Engineer: The target is a bacterial glutaredoxin, a small redox protein, and the binder is a nanobody.
Target sequence: MASVIIYTTNSCPYCKAAKNLLHSKGIPYQEINVEEDQTKRKWLTQVTGQRTVPQIFINDKSIGGFQELSELDQEGKLDGMLV
Starting nanobody: QVQLQESGGGLVQAGGSLRLSCAASGNIRGIRPGGWYRQAPGKEREFVAGILGDVTGYADSVKGRFTISRDNAKNTVYLQMNSLKPEDTAVYYCAALSTYTSETYWGQGTQVTVSS

The two are predicted to dock like this:
Amino acid sequence: MASVIIYTTNSCPYCKAAKNLLHSKGIPYQEINVEEDQTKRKWLTQVTGQRTVPQIFINDKSIGGFQELSELDQEGKLDGMLV
Amino acid sequence: QVQLQESGGGLVQAGGSLRLSCAASGNIRGIRPGGWYRQAPGKEREFVAGILGDVTGYADSVKGRFTISRDNAKNTVYLQMNSLKPEDTAVYYCAALSTYTSETYWGQGTQVTVSS
């Protein structure tokens, strides 16, 4: 019942890194590409205060971007959030 | 197929409070109310407040006075508006986002009028 949602754009190196990390750990995720969705991009920035992608949510909790995802993984916490 | 129903607008004196609600109904799979916008006469629609997961954000002009919240069981989002000013007079629109498409769904709007 865990959900992972990642907001992305095209040509986004950190988005690719985040997806690669999730894939390498066998974690399913839903990607929402907002490259051509200016309303959703603006809304994301206004709500999160984060202007950049990726923006990652696990079970409706904001994780932030790739750095935060990577830190969770390095600390051994990521798998526990997915149960 | 998705319907957004705003309620709670009205006329209030400056310094007063109102609470807006927006409930989503119909085919709501993957569609969550998540934001409030407003449009004053002769102006463009502007962001007021939004909620995504556990994160909330506010326009600078309302920060500290307005609070967005969500009831996931009812698929409903709320906007508590305190310390209202005449400048807050506008039609307030609920927005809901699809997780499956780029579609943004808008309510019909509810009028908020703040008299001095």
Numbering is sequential along each chain, not by an antibody scheme. Where is the site?

Analyst: It spans the target's helical stretch from T39 to V47, strand residues including I5, Y7, Q30 and F57, and loop residues D37 and D60. All structures and binding outcomes here are predictions, with no measurements behind them.

Engineer: Mutations are always in the nanobody. What does Y100S do in CDR3?

Analyst: Predicted binding is about unchanged. Tyrosine and serine both just graze target Q30, so the ring apparently adds little here. The starting design stays the current lead.

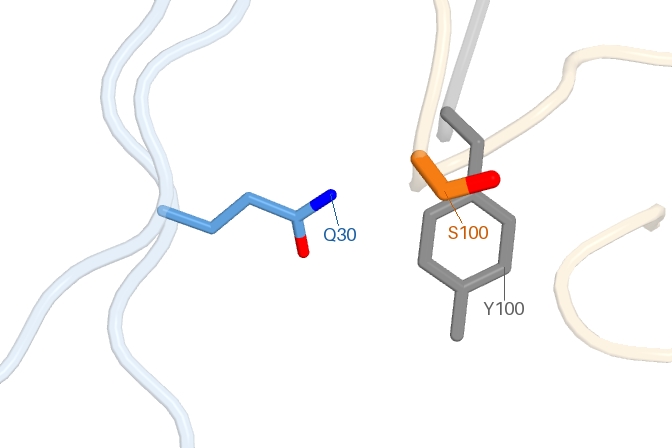
Y100S near target Q30, with the old side chain gray, the new one orange and target residues blue. Here and below, any dashes link polar atoms that lie close in one sampled model; only those that persist from model to model count as bonds in the text.

Engineer: What about G50M and I51M in CDR2, with S98W in CDR3?

Analyst: A large predicted loss, with no reliable placement on the target. G50 and I51 lie lightly against target W43 and V47, while the S98 backbone hydrogen-bonds to target K40. Added bulk may crowd the helix, but no single mutation can be blamed.

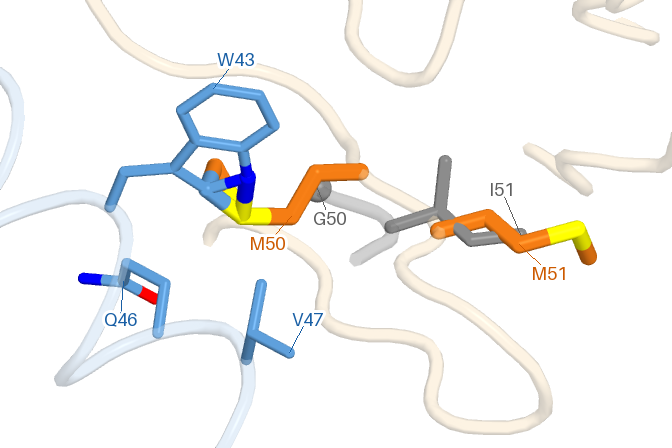
G50M and I51M beside target W43, Q46 and V47.

Engineer: And G57K in CDR2?

Analyst: Predicted affinity decreases sharply. The glycine skims target Q46 and V47, and with lysine the binding mode is uncertain. A long, charged side chain may not fit so near the helix.

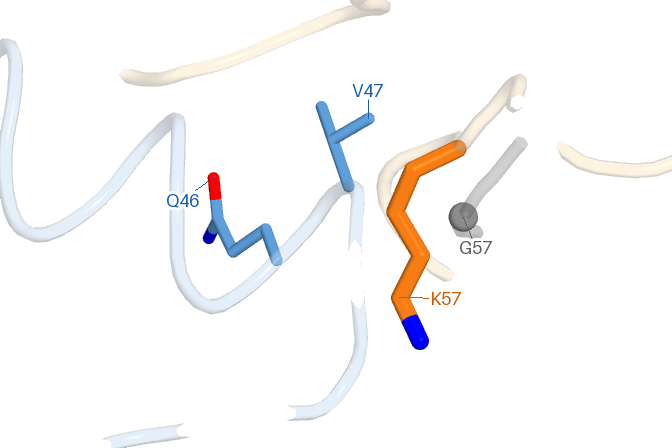
G57K beside target Q46 and V47.

Engineer: How does L52D fare, also in CDR2?

Analyst: Predicted binding is much weaker, and no convincing complex emerges. The leucine rests against target Y7, W43 and F57. Aspartate probably loses that hydrophobic packing and brings a charge that is costly to bury among aromatic rings.

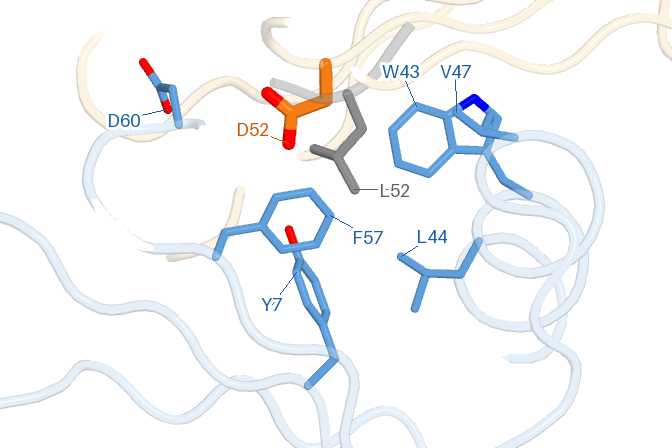
L52D laid onto the earlier pose, near target Y7, W43 and F57.

Engineer: Suppose L52P and V55L in CDR2 come with S102D in CDR3?

Analyst: The predicted loss is large, and the pose is unresolved. In the current lead, L52 meets the aromatic patch, V55 touches target V47 and T48, and S102 lies against target D37. Proline could distort CDR2, or aspartate could repel D37; this design cannot separate the causes.

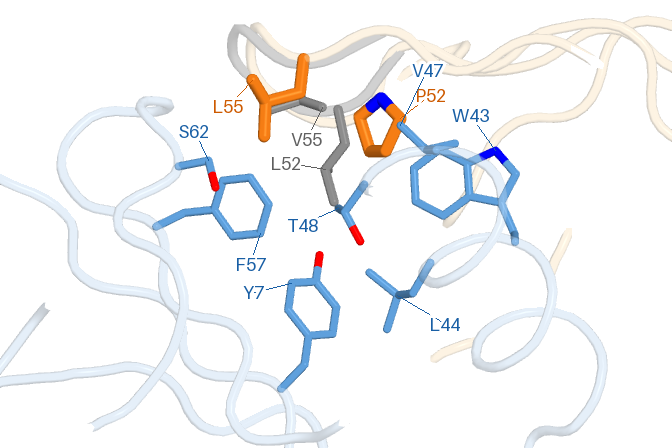
L52P and V55L laid onto the earlier pose, near target W43, V47, T48 and F57.

Engineer: What happens with G35N in CDR1?

Analyst: Predicted affinity decreases. The glycine only brushes target W43, and the variant has no dependable pose. Having no side chain here may leave room for that tryptophan.

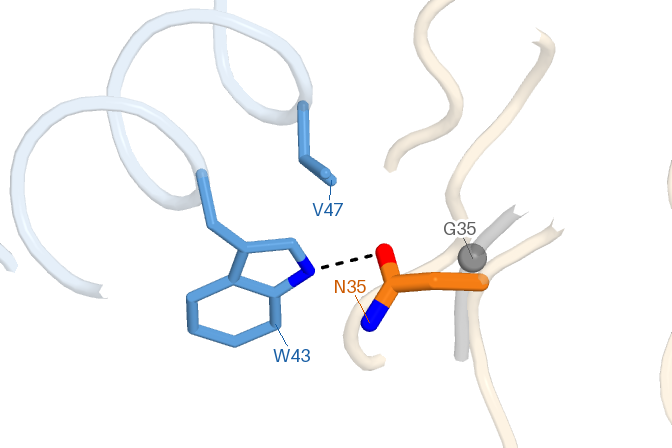
G35N near target W43 and V47.

Engineer: How about S98D, T99I and Y100L, all in CDR3?

Analyst: Predicted binding stays about level. I99 keeps the backbone hydrogen bond to target Q30 and adds packing on I5, while L100 still grazes Q30. However, positions 98 and 101 lose their backbone bonds to target K40, and L97 leaves target W43. These changes may cancel, and the mutations are not kept.

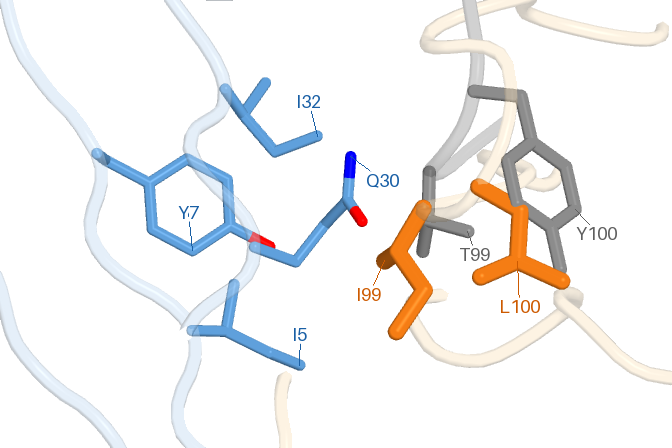
T99I and Y100L near target I5, Y7, Q30 and I32.

Engineer: And V55I in CDR2, with L97T and T104V in CDR3?

Analyst: That gives a predicted loss. I55 adds target S62 to its contacts with V47 and T48, T97 still meets target K40 and W43, and V104 loses a faint contact with target T39. Threonine offers less hydrophobic surface than leucine, but the contacts do not clearly explain the result.

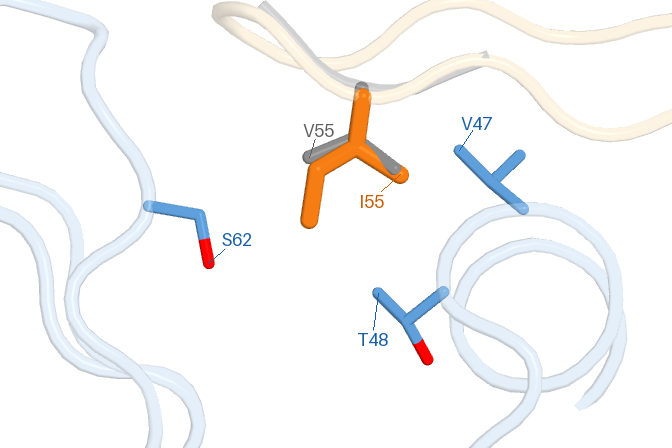
V55I beside target V47, T48 and S62.

Engineer: What does S102G do by itself?

Analyst: Predicted binding is stronger. Serine lies against target D37, whereas glycine makes a backbone hydrogen bond to target K40. The framework shifts too: nanobody Y37 leaves target W43 to pack on T39 and hydrogen-bond to its backbone, and nanobody F47 trades target V47 for K42. L52 loses target Y7. Glycine's flexibility may permit this reseating, and this design becomes the current lead.

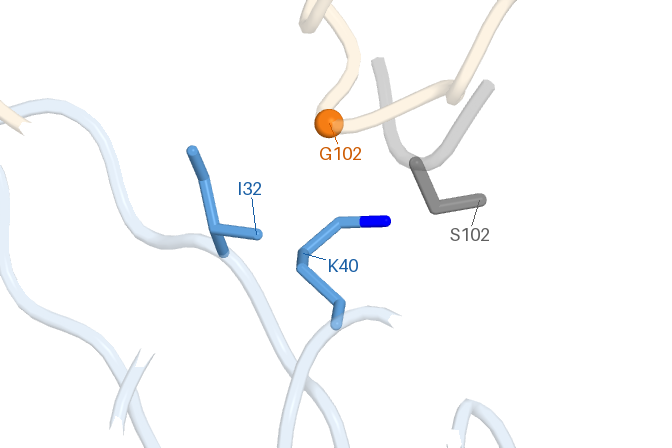
S102G near target I32 and K40, with the old binder laid onto the new pose.

Engineer: From there, what about I28T in CDR1, with S98N and G102S?

Analyst: Predicted affinity decreases. Position 28 has no lasting contact either way, position 98 loses a light touch on target I32, and Y100 gains packing on target Q30. S102 retains the backbone bond to target K40, so that bond alone cannot explain the apparent preference for glycine.

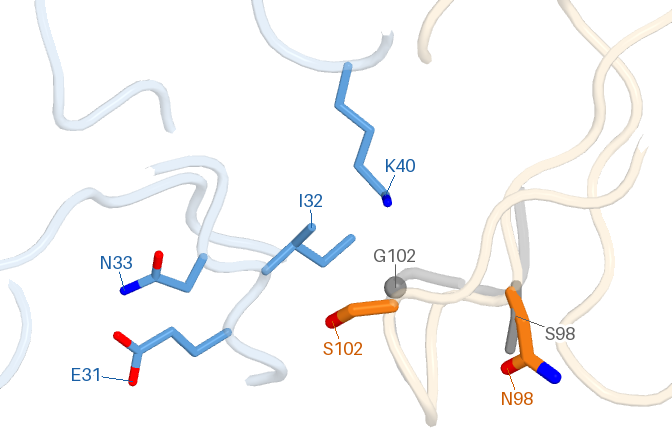
G102S and S98N near target E31, I32, N33 and K40.

Engineer: And G102T alone?

Analyst: The result is a predicted loss. Threonine gives up the bond to target K40 and settles against D37. The framework contacts with target T39 and K42 disappear, while several starting contacts return. This supports the idea that glycine favors the shifted seating.

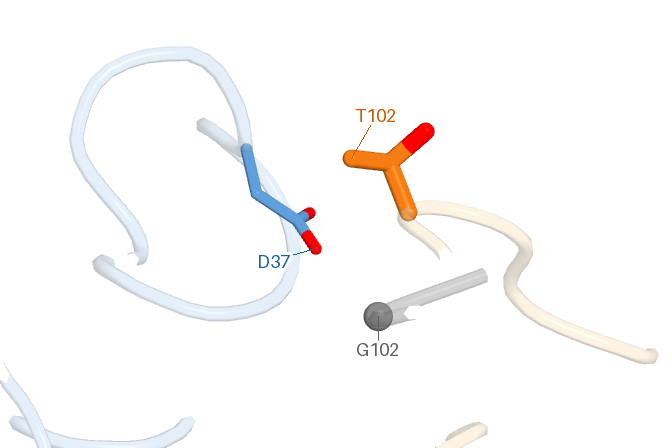
G102T beside target D37, with the old binder laid onto the new pose.

Engineer: What comes of I51L, L52I and G53A together in CDR2?

Analyst: Predicted binding is far weaker, with no trustworthy pose. In the current lead, the I51 backbone bonds to target W43, L52 packs against W43, L44, V47 and F57, and G53 skims F57 and D60. Even modest changes may upset this close fit, though their effects are not separable.

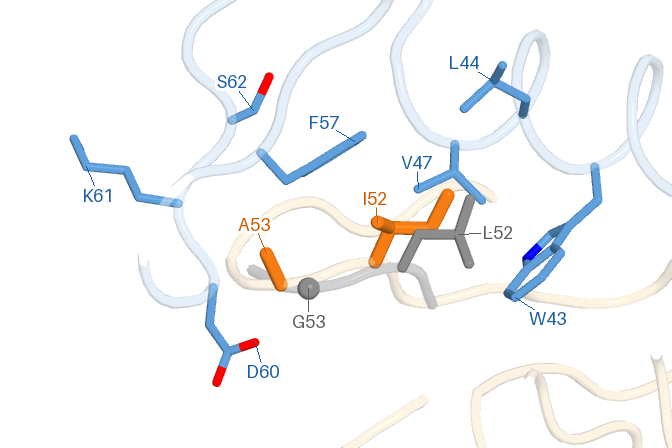
L52I and G53A near target W43, L44, V47, F57 and D60.

Engineer: How about I51Q, G53Y and T99L?

Analyst: There is a large predicted loss. Q51 keeps the backbone bond to target W43, and Y53 packs on target I5, F57 and D60. But L52 loses target W43, V55 loses target F57 and S62, and position 99 exchanges packing on target I5 for a faint touch on Q30. L97 regains W43. The new ring may displace its neighbors, so added contacts need not mean a better fit.

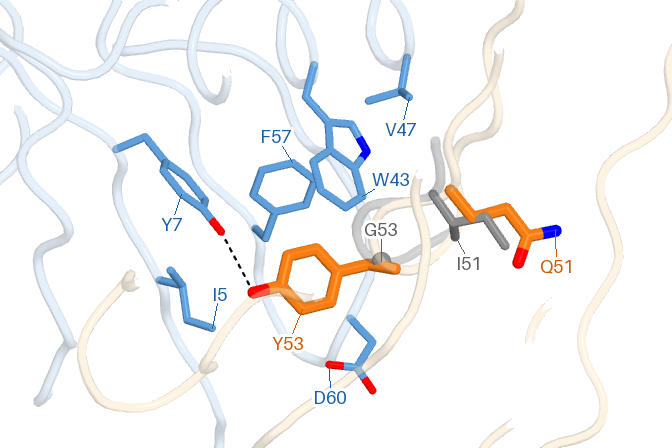
G53Y and I51Q near target I5, W43, F57 and D60.

Engineer: What about L52I, V55A and S98N?

Analyst: Predicted affinity increases, making this the current lead. I52 keeps leucine's partners and also reaches target Y7. The smaller A55 keeps only target V47, and N98 grazes target I32 as serine does. Nanobody D54 trades its packing on target K61 and its bond to S62 for a salt bridge with K61, although it sits near the like-charged D60. Fuller packing at 52 may help, but the credit belongs to the combination.

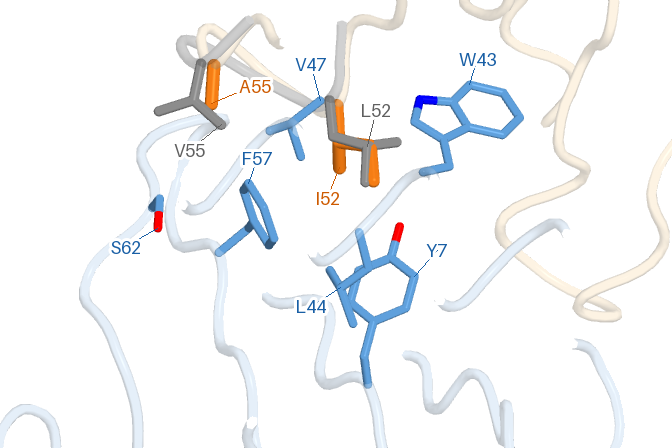
L52I and V55A near target Y7, W43, L44, V47 and F57.

Engineer: On that design, what do T56D, G57A and Y100R do?

Analyst: They bring a large predicted loss and leave the placement uncertain. T56 and G57 lie lightly against target Q46 and V47, and Y100 now packs on target Q30. Crowding at 57 would agree with G57K, but either new charge could also matter.

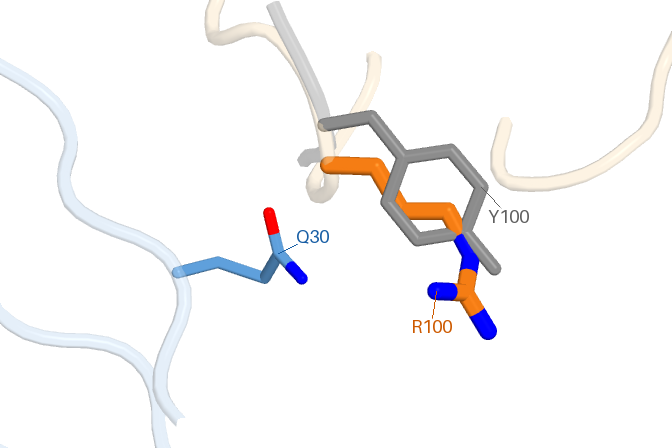
Y100R laid onto the earlier pose, beside target Q30.

Engineer: And I52L, A55G and L97N?

Analyst: Predicted binding is much weaker, without a credible pose. Leucine at 52 is tolerated in earlier designs, which casts suspicion on the other two. Glycine removes the methyl group touching target V47, and polar asparagine replaces a leucine packed against target Y7, I32 and K40.

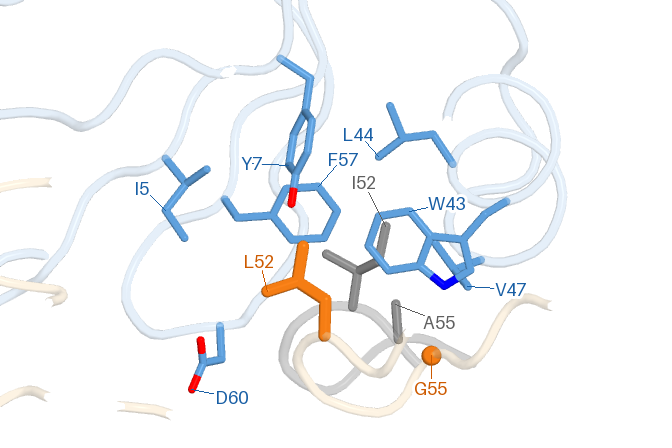
I52L and A55G near target Y7, W43, V47 and F57.

Engineer: What does G50T do?

Analyst: Predicted affinity decreases steeply, and no reliable complex forms. G50 only skims target W43 and V47, but this single mutation suggests there is little room for a side chain. It also offers a possible explanation for the design containing G50M.

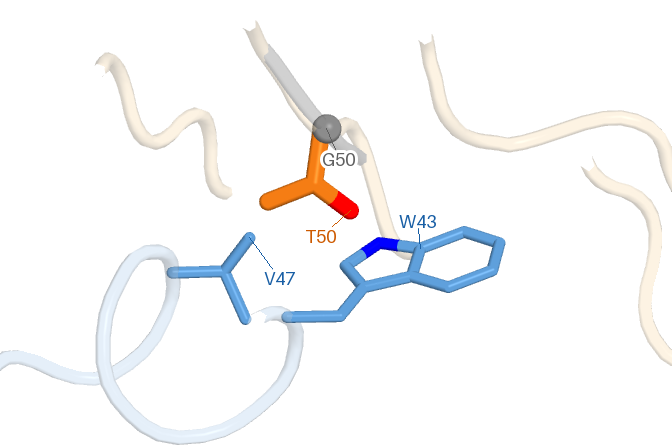
G50T laid onto the earlier pose, beside target W43 and V47.

Engineer: Which design is best overall?

Analyst: The one carrying L52I, V55A, S98N and S102G. Its predicted binding is far stronger than the start's, with moderate confidence in the interface.
Final sequence: QVQLQESGGGLVQAGGSLRLSCAASGNIRGIRPGGWYRQAPGKEREFVAGIIGDATGYADSVKGRFTISRDNAKNTVYLQMNSLKPEDTAVYYCAALNTYTGETYWGQGTQVTVSS

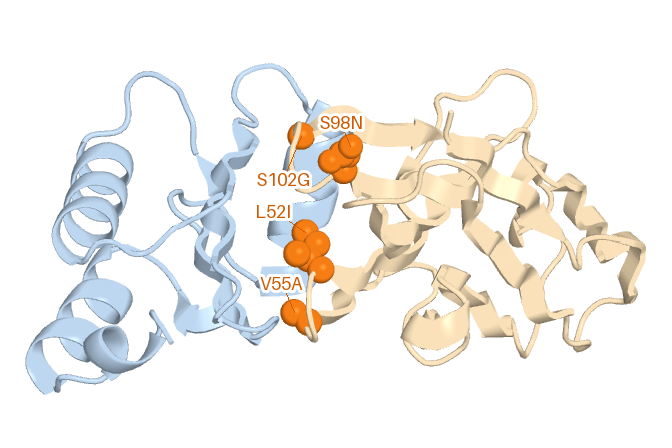
The final complex, with the target pale blue, the nanobody pale orange and changed side chains as orange spheres.

Engineer: So what does this target want from a binder?

Analyst: The predictions favor a branched hydrophobic residue at nanobody position 52, against target Y7, W43, L44, V47 and F57, with leucine at 97 covering Y7, I32 and K40. Framework aromatics Y37, F47 and W106 lie along the target helix. Backbone hydrogen bonds join 51 to target W43, 54 to D60 and 102 to K40, and the D54 side chain pairs with target K61.

They also favor glycine at 35, 50, 57 and 102, and possibly 53, with alanine at 55 suiting the final combination. Position 100 looks more tolerant, at least in the starting design. They disfavor a negative charge at 52 and added bulk where the nanobody's glycines approach the helix, since a faint contact there may mark a close fit with no room to spare.